Substitutions in a minibinder against Leptospirillum DnaJ

Target, the chaperone protein DnaJ from Leptospirillum: MAAKDYYNLLGVSRTASPDEIKKAYRKLAMKYHPDRNPGDKAAEAQFKSINEAYEVLGDPQKKSIYDSGGFTEGFDSASYQGAGSPFGDLFADVFSEFFGGGQRGGPNPQQGEHILRQVELSFEEAALGREISIKISRWETCSPCSGTGAKNGKAVRVCSTCRGTGYIRIQQGFFAVQRACSACGGEGRVVTESCPACSGRGRTSVDRTITRTIPAGVSSGVRVRINGEGHAGAFGGPPGDLFLDITVKPHPFFNREGDDLVVEKKISFLQAIFGDEVEVPTLGSPLTLKVEPGTQPGAIRRFRGKGLANPQTRHMGDMIVRLTVEIPTKLNREQRELLEKFASVSGEGGSHPSGGSSDGGGIFSKVKSIFE

Starting binder: MTRREFDERQADALAEVLRASGGDDDMVLPIDDPGEMAADLEFYYRRLTRAQRRLFRRILRAM

Here is the predicted structure of the unmutated complex.
Amino acid sequence: MAAKDYYNLLGVSRTASPDEIKKAYRKLAMKYHPDRNPGDKAAEAQFKSINEAYEVLGDPQKKSIYDSGGFTEGFDSASYQGAGSPFGDLFADVFSEFFGGGQRGGPNPQQGEHILRQVELSFEEAALGREISIKISRWETCSPCSGTGAKNGKAVRVCSTCRGTGYIRIQQGFFAVQRACSACGGEGRVVTESCPACSGRGRTSVDRTITRTIPAGVSSGVRVRINGEGHAGAFGGPPGDLFLDITVKPHPFFNREGDDLVVEKKISFLQAIFGDEVEVPTLGSPLTLKVEPGTQPGAIRRFRGKGLANPQTRHMGDMIVRLTVEIPTKLNREQRELLEKFASVSGEGGSHPSGGSSDGGGIFSKVKSIFE
Amino acid sequence: MTRREFDERQADALAEVLRASGGDDDMVLPIDDPGEMAADLEFYYRRLTRAQRRLFRRILRAM
């Protein structure tokens, strides 16, 4: 809780406008700037502090996070869970009693538990989207008792201990705090006869099939949150959610980089030398790629808008084709002889450069233009 | 509270706002990428109406 108060560091109120925050920052930055305070370690520390404050308060998103929850870098040491601090537990009780005001007119609502399922998709399925069906077993509200656990929903009486509120006040030091009534468990009523359909649980287990469309462009390691398809809540609490954790199978030649589709295309060394038109696989129709003469291994060609959709913005990424050149591993006798002759003409392998008899000025110019 | 726990509370608050407003859009959020999580949370937040944003801040603060 050694919270940095960025508003105090900049000397502005917590209600200061963005312009006021900016003006205060500029004034302090000028005052403590290293150019005006050479070698001053105290000014240097102040300059760092005001820059840190403005980095947070000058960014609307970071400012909103800072204001809304007191979240700061290092917040981890001051957990909301009251990490064993004496002030944490006491302060939480006081805050809950004084400012907490949840509507407590009956049973204490509990949110249903979430359900988690793993979903494996092929690369194509993740890229294009698909409809999936997930079979789950979940608790649902018991219809015959309407979730009360009471026979016919009516076999209840008002709890005499809490007079139907579900809470009792307990004096705790300087403070009076509300605690769940132990006699009714916070429900405000006591069941007189158990519902036979759920045996007093208020919920029954049901098998369901949930069908959803996975949006195009989901990547591996995302979670699809399906609101309200988890376990039913208790005593009027909201249902939990169904989470689908997506894993995408690797593809032999498609790869994902952000929203870009990366495709490796192998071309022959003759195609790289002479040029050619080749087909490149896509998630849709093949594309024709023109290979320029003299193309080097690792050459990259980009096709705008032919990549993956972003599942949120729907913006299409690009397709990036990476060319690799295959060098033959086996040559027949004729192929070997032709390549040996090529080597001789080019001067590789130390063969007979006396090919000067075949080396006219026009021949050199012609070969040079082919390779340029 | 960790940054992950805080981000998850924001996702929970968003889900509650969408549920209360009758929205049925499922949310797609990363599991282990804080930068991408922040961007995606901002995306869903920016699509909220002014009234929904006020509700979101209230829910988040109460958490």
């Amino acid at each position: 809780m050694a919270a940095k108060d960025y508003y105090n560091l900049l000397g502005v109120s917590r209600t200061a406008s963005p312009d006021e925050i900016k003006k205060a920052y500029r004034k302090l930055a000028m005052k403590y700037h290293p150019d005006r305070n050479p070698g001053d370690k105290a000014a240097e520390a102040q300059f760092k502090s005001i820059n840190e404050a403005y980095e947070v308060l000058g960014d609307p998103q970071k400012k909103s996070i800072y204001d809304s929850g007191g979240f700061t870098e290092g917040f981890d040491s001051a957990s909301y869970q009251g990490a064993g601090s004496p002030f944490g537990d006491l302060f939480a009780d006081v805050f809950s009693e004084f400012f907490g005001g949840g509507q407590r007119g009956g049973p204490n609502p509990q949110q249903g538990e979430h359900i988690l399922r793993q979903v494996e998709l092929s690369f194509e399925e993740a890229a294009l989207g698909r409809e999936i069906s997930i079979k789950i077993s979940r608790w649902e509200t018991c219809s015959p008792c309407s979730g009360t656990g009471a026979k016919n929903g009516k076999a209840v009486r008002v709890c005499s201990t809490c007079r139907g509120t579900g809470y009792i006040r307990i004096q705790q030091g300087f403070f009076a705090v509300q605690r769940a009534c132990s006699a009714c468990g916070g429900e405000g009523r006591v069941v007189t006869e158990s519902c036979p359909a759920c045996s007093g649980r208020g919920r029954t287990s049901v098998d369901r099939t949930i069908t959803r469309t996975i949006p195009a462009g989901v990547s591996s390691g995302v979670r699809v949150r399906i609101n309200g398809e988890g376990h039913a809540g208790a005593f009027g609490g909201p249902p939990g959610d169904l989470f689908l954790d997506i894993t995408v199978k690797p593809h032999p030649f498609f790869n994902r980089e952000g929203d870009d589709l990366v495709v490796e295309k192998k071309i022959s060394f003759l195609q790289a030398i002479f040029g050619d038109e080749v087909e490149v696989p896509t998630l849709g129709s093949p594309l024709t790629l023109k290979v320029e003469p003299g193309t080097q291994p690792g050459a990259i060609r980009r096709f705008r808008g032919k990549g993956l959709a972003n599942p949120q913005t729907r913006h299409m990424g690009d397709m990036i084709v990476r060319l690799t050149v295959e060098i033959p591993t086996k040559l027949n006798r004729e192929q070997r002889e032709l390549l040996e002759k090529f080597a001789s003409v080019s001067g590789e392998g130390g063969s007979h450069p006396s090919g000067g008899s075949s080396d006219g000025g026009g021949i050199f110019s012609k070969v040079k233009s082919i390779f340029e | 509270m960790t940054r992950r726990e805080f981000d998850e509370r924001q996702a929970d608050a968003l889900a509650e706002v969408l549920r209360a407003s009758g929205g049925d859009d499922d949310m797609v959020l990363p599991i282990d990428d804080p930068g991408e999580m922040a961007a995606d949370l901002e995306f869903y937040y920016r699509r909220l109406t002014r009234a929904q944003r006020r509700l979101f801040r209230r829910i988040l603060r109460a958490m």

None of these binders was made or assayed; all structures and binding effects are computed predictions.

1. Carrying R3->E/M27->D/L60->Y, the binder was predicted to bind far more weakly than the starting design. Binder M27 had lain against target R225 and paired with its backbone, while binder R3 and L60 had no lasting contacts. The variant could not be placed reliably on the target. Aspartate favors strands poorly and may have disturbed that pairing, but the three substitutions were not separated. The starting sequence remained the working design.

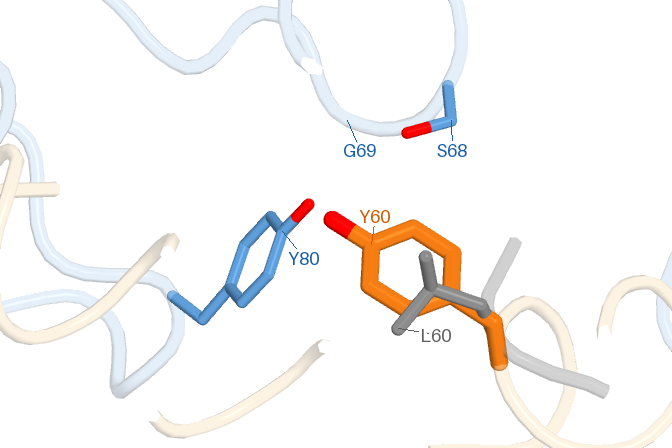
L60->Y overlaid on the earlier pose near target S68, G69 and Y80, with the old side chain gray, the new one orange and target residues blue. In every panel, a dashed line is a polar contact in that particular model; the discussion ignores those that don't recur across predictions.

2. The E8->D/M27->F/F43->Y variant was predicted to bind far less avidly than the working design. Binder M27 had rested on target R225, and binder F43, in the second helix, on target Q312 and T313; position 8 had no regular partner. No trustworthy binding arrangement emerged, so contacts could not identify the cause. The variant was dropped.

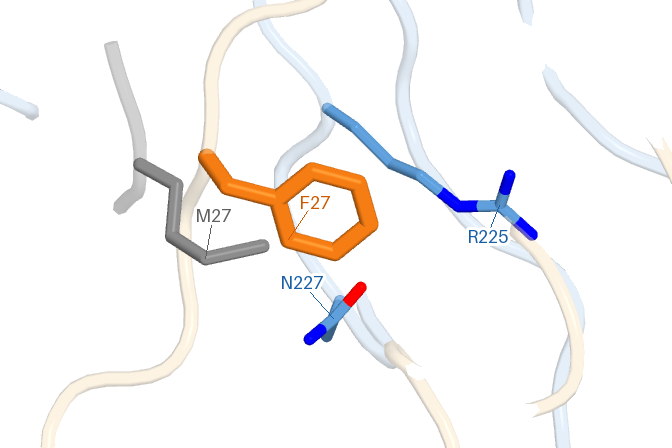
M27->F with target R225 and N227.

3. The V28->I/A39->R/A62->E substitutions were expected to leave the binder better able to bind the target. In the binder's strand, I28 kept valine's contacts with target P215 and V222 and its backbone hydrogen bond to Q312, and also reached V224. Binder position 39 stayed clear of the target, while E62 newly grazed target G105 and G106. Isoleucine's extra carbon plausibly filled the hydrophobic patch better, although it was not tested alone. All three entered the working design.

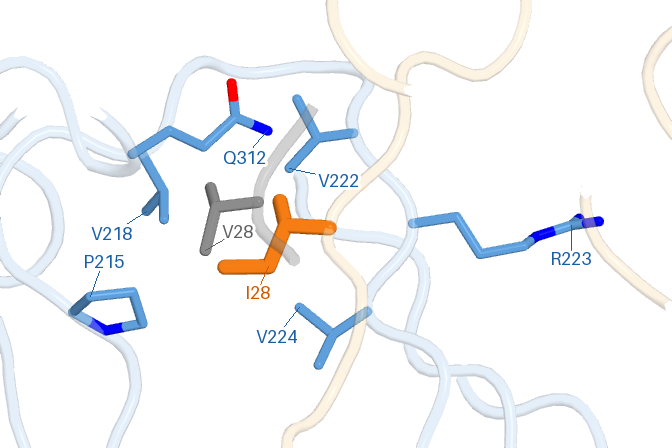
V28->I among target P215, V218, V222, R223, V224 and Q312.

4. Were the binder to take on A38->G, the predicted result would be a loss of binding. Neither residue at this second-helix position held a target contact. Elsewhere, binder F6, Y45 and F56 lost contact with target V94, D93 and L90, respectively, while binder R46 gained one with L90. Glycine's flexibility may have loosened the helix and its neighbors. Alanine was kept.

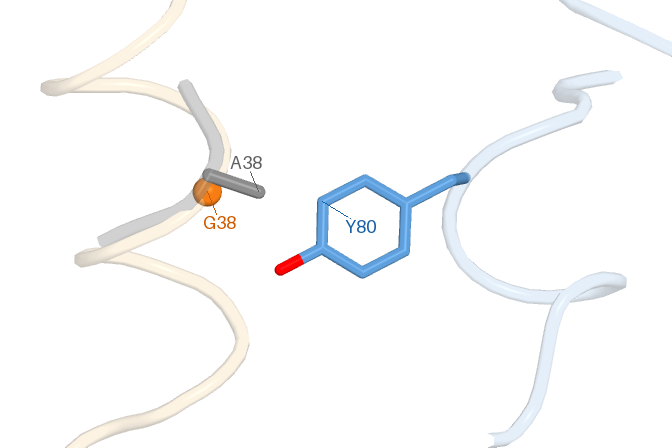
A38->G near target Y80.

5. Carrying T2->Y/A11->V/F56->L, the binder was impaired in modelled binding relative to the working design. Binder F56, in the third helix, had nestled against target L90 and V94, whereas leucine held neither. Binder position 2 lost its faint contact with target G74 and F75, and position 11 still skimmed target R225. Losing the aromatic ring may have mattered, but the binder also sat differently on the target, which obscured the cause. None was retained.

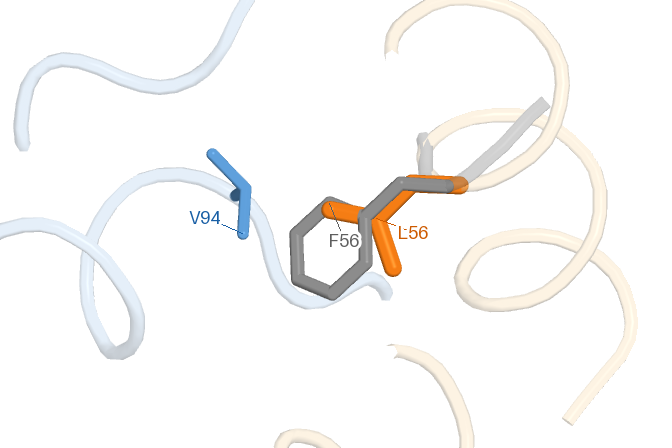
F56->L near target V94, with the old binder overlaid on the new pose.

6. The E36->R variant was predicted to bind more avidly than the working design. In the binder's second helix, glutamate had no stable partner, and arginine only brushed target S219. Binder R19 also lost its contact with target N227. The charge reversal may have helped electrostatically, but the contacts did not explain the gain. R36 was carried forward.

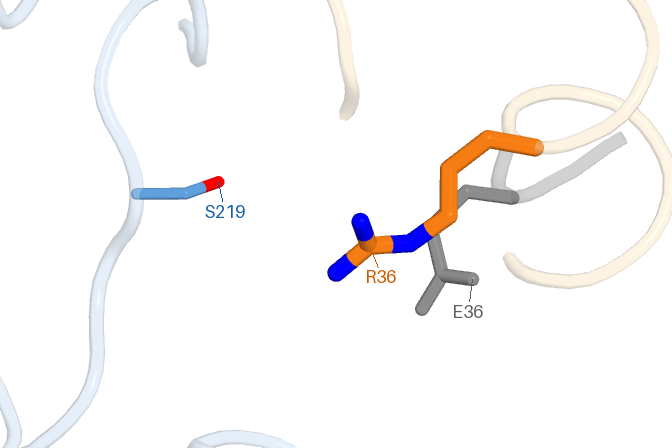
E36->R beside target S219.

7. The E62->T substitution was expected to leave the binder about as able to bind as before. In the working design, E62, near the binder's C-terminus, lay against target G105; threonine made no lasting contact. The binder shifted, and its Q10, Y45 and F56 parted from target V94, D89 and L90, respectively. The glutamate thus appeared dispensable, though it was unclear why those losses cost so little. E62 stayed.

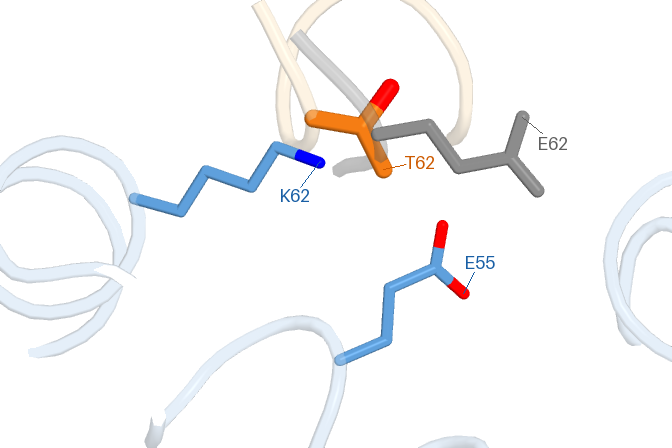
E62->T with target E55 and K62, the old binder overlaid on the new pose.

8. Were the binder to take on S21->T/M27->L/F43->I, the computed result would be an improvement in binding. Binder L27 preserved the backbone pairing and packing with target R225, binder I43 still met target Q312, and position 21 stayed off the interface. The new contacts arose elsewhere: binder F6 reached target F98, binder I28 reached target V218, and binder R47 hydrogen-bonded to the backbone of target Q312. The branched aliphatic side chains may have let the binder settle more closely, but no single substitution could be credited. This became the working design.

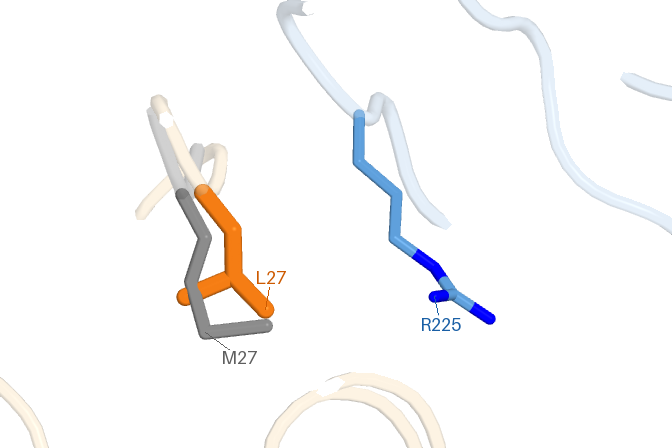
M27->L beside target R225.

9. Carrying I31->A, the binder was impaired in predicted binding compared with the working design. In the loop after the binder's strand, I31 had fitted against target G221, V222, R223 and D245. Alanine kept only the backbone hydrogen bond with G221. Binder I28 also lost target V218, although binder R19 gained a hydrogen bond to target N227. This single substitution suggested that side-chain bulk here adds something backbone pairing cannot supply. I31 was retained.

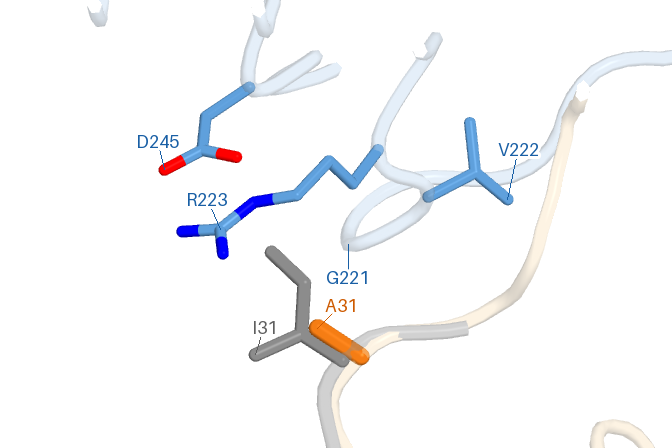
I31->A with target G221, V222, R223 and D245.

10. The R3->Q/L27->Q/A38->F variant was predicted to bind far less avidly than the working design. Of these binder residues, only L27 had consistently engaged the target, at R225, and the variant yielded no dependable complex. A polar residue at position 27 was again a suspect. However, R3 had also been replaced in trial 1, and a bulky ring at position 38 could have crowded the fold. The variant was set aside.

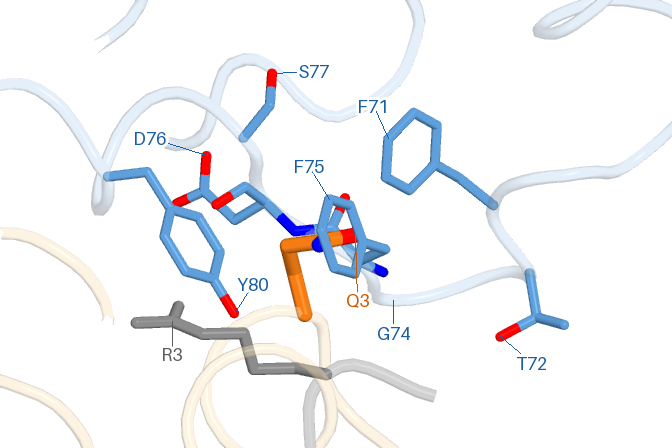
R3->Q overlaid on the earlier pose near target F71, F75, D76 and Y80.

11. The A15->Y/I43->Q/Y44->Q substitutions were expected to leave the binder much less able to bind. Binder A15 had sat against target R225, its backbone hydrogen-bonded to N227, while binder I43 and Y44 both touched target Q312. The variant's position on the target was too uncertain to interpret. Tyrosine may have been too large for alanine's space, or the glutamines may have weakened the second helix's packing. The working design stood.

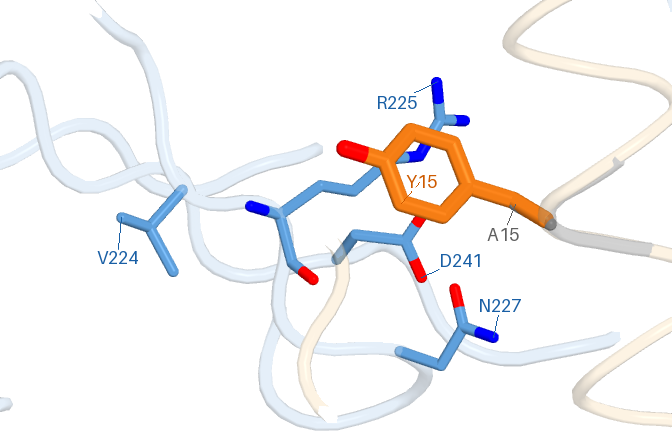
A15->Y overlaid on the earlier pose near target V224, R225, N227 and D241.

12. Were the binder to take on E42->D, predicted binding would be essentially unchanged. Both acids, in the binder's second helix, hydrogen-bonded to the backbone of target D89 and L90. Aspartate traded contact with target G88 for F75 and L90 and avoided a close approach to D89's negative charge. The shared hydrogen bonds may have mattered more than these differences. E42 was kept.

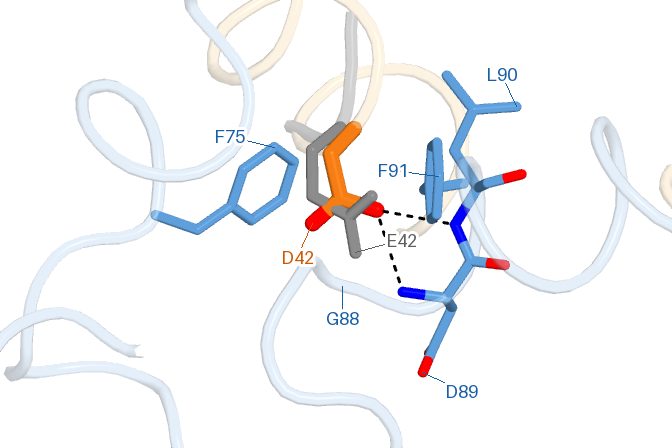
E42->D with target F75, G88, D89, L90 and F91.

13. Carrying D7->F, the binder was about level with the working design in computed binding. Aspartate, in the binder's first helix, had no persistent contact, while phenylalanine leaned on target F71. The added aromatic contact may have been too peripheral to help, and the substitution was not adopted.

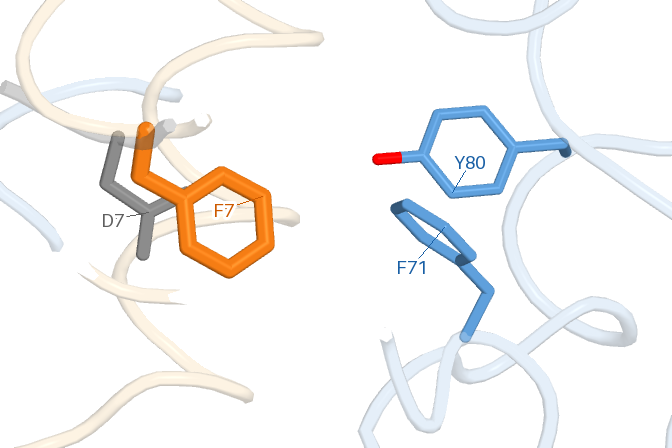
D7->F with target F71 and Y80.

14. The Y45->M/R47->Q/R57->F variant was predicted to bind less avidly than the working design. Binder Y45 had rested on target D89, L90 and D93, hydrogen-bonding to D93, and binder R57 had lain along target D93 and E97. Neither replacement held a contact, whereas binder Q47 preserved the hydrogen bond to the backbone of target Q312. The binder shifted, its F6 and R9 leaving target F98 and its D40 leaving Q312. Removing a hydroxyl and a positive charge beside this acidic helix plausibly hurt, though neither change was isolated. The variant was discarded.

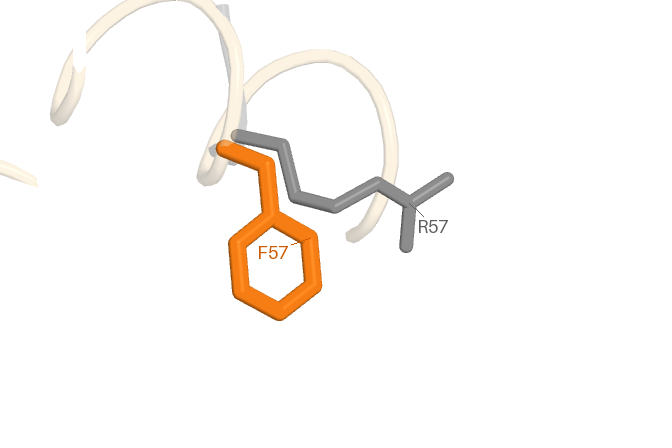
R57->F with the old binder overlaid on the new pose and no target residue near enough to draw.

The best design was that of trial 8, which carried S21->T/M27->L/V28->I/E36->R/A39->R/F43->I/A62->E. It was predicted to bind far better than the starting design, with a confidently modelled interface.

Final binder: MTRREFDERQADALAEVLRATGGDDDLILPIDDPGRMARDLEIYYRRLTRAQRRLFRRILREM

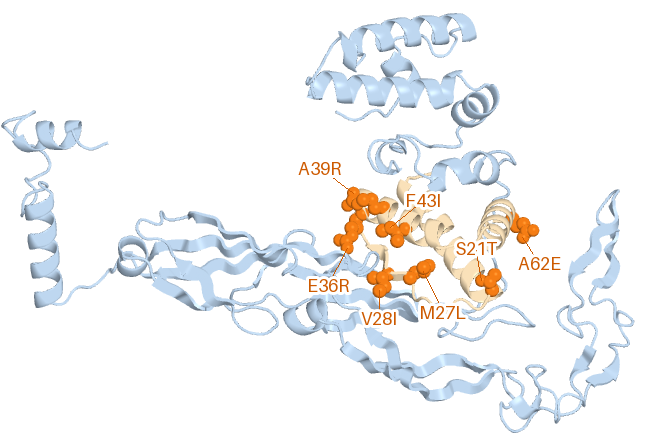
The final complex, with the target pale blue, the binder pale orange and side chains that differ from the start as orange spheres.

The predictions favor a binder whose positions 27, 29 and 31 pair with the backbone of target R225, R223 and G221. The preferred side chains are aliphatic: leucine or methionine at 27, isoleucine at 28 against target P215, V218, V222 and V224, and isoleucine at 31. Nearby, the best model has a small residue at binder position 15, salt bridges from binder D12, R19 and D26 to target R225, D241 and R212, respectively, and binder I43 and Y44 against target Q312.

Along the target helix from D89 to F99, the predictions favor hydrophobic binder residues at 6, 56 and 60 for its nonpolar face, and Y45, R57 and R61 for its acids. Either acid serves at binder position 42, and arginine is preferred to glutamate at 36, for unclear reasons.

The clearest things to avoid in the binder are alanine at 31 and glycine at 38, each of which weakened predicted binding on its own. Polar or aromatic residues at 27, a large residue at 15, glutamines at 43 and 44, and replacement of R3, Y45, F56 or R57 are also suspect, though these were tested only in combinations.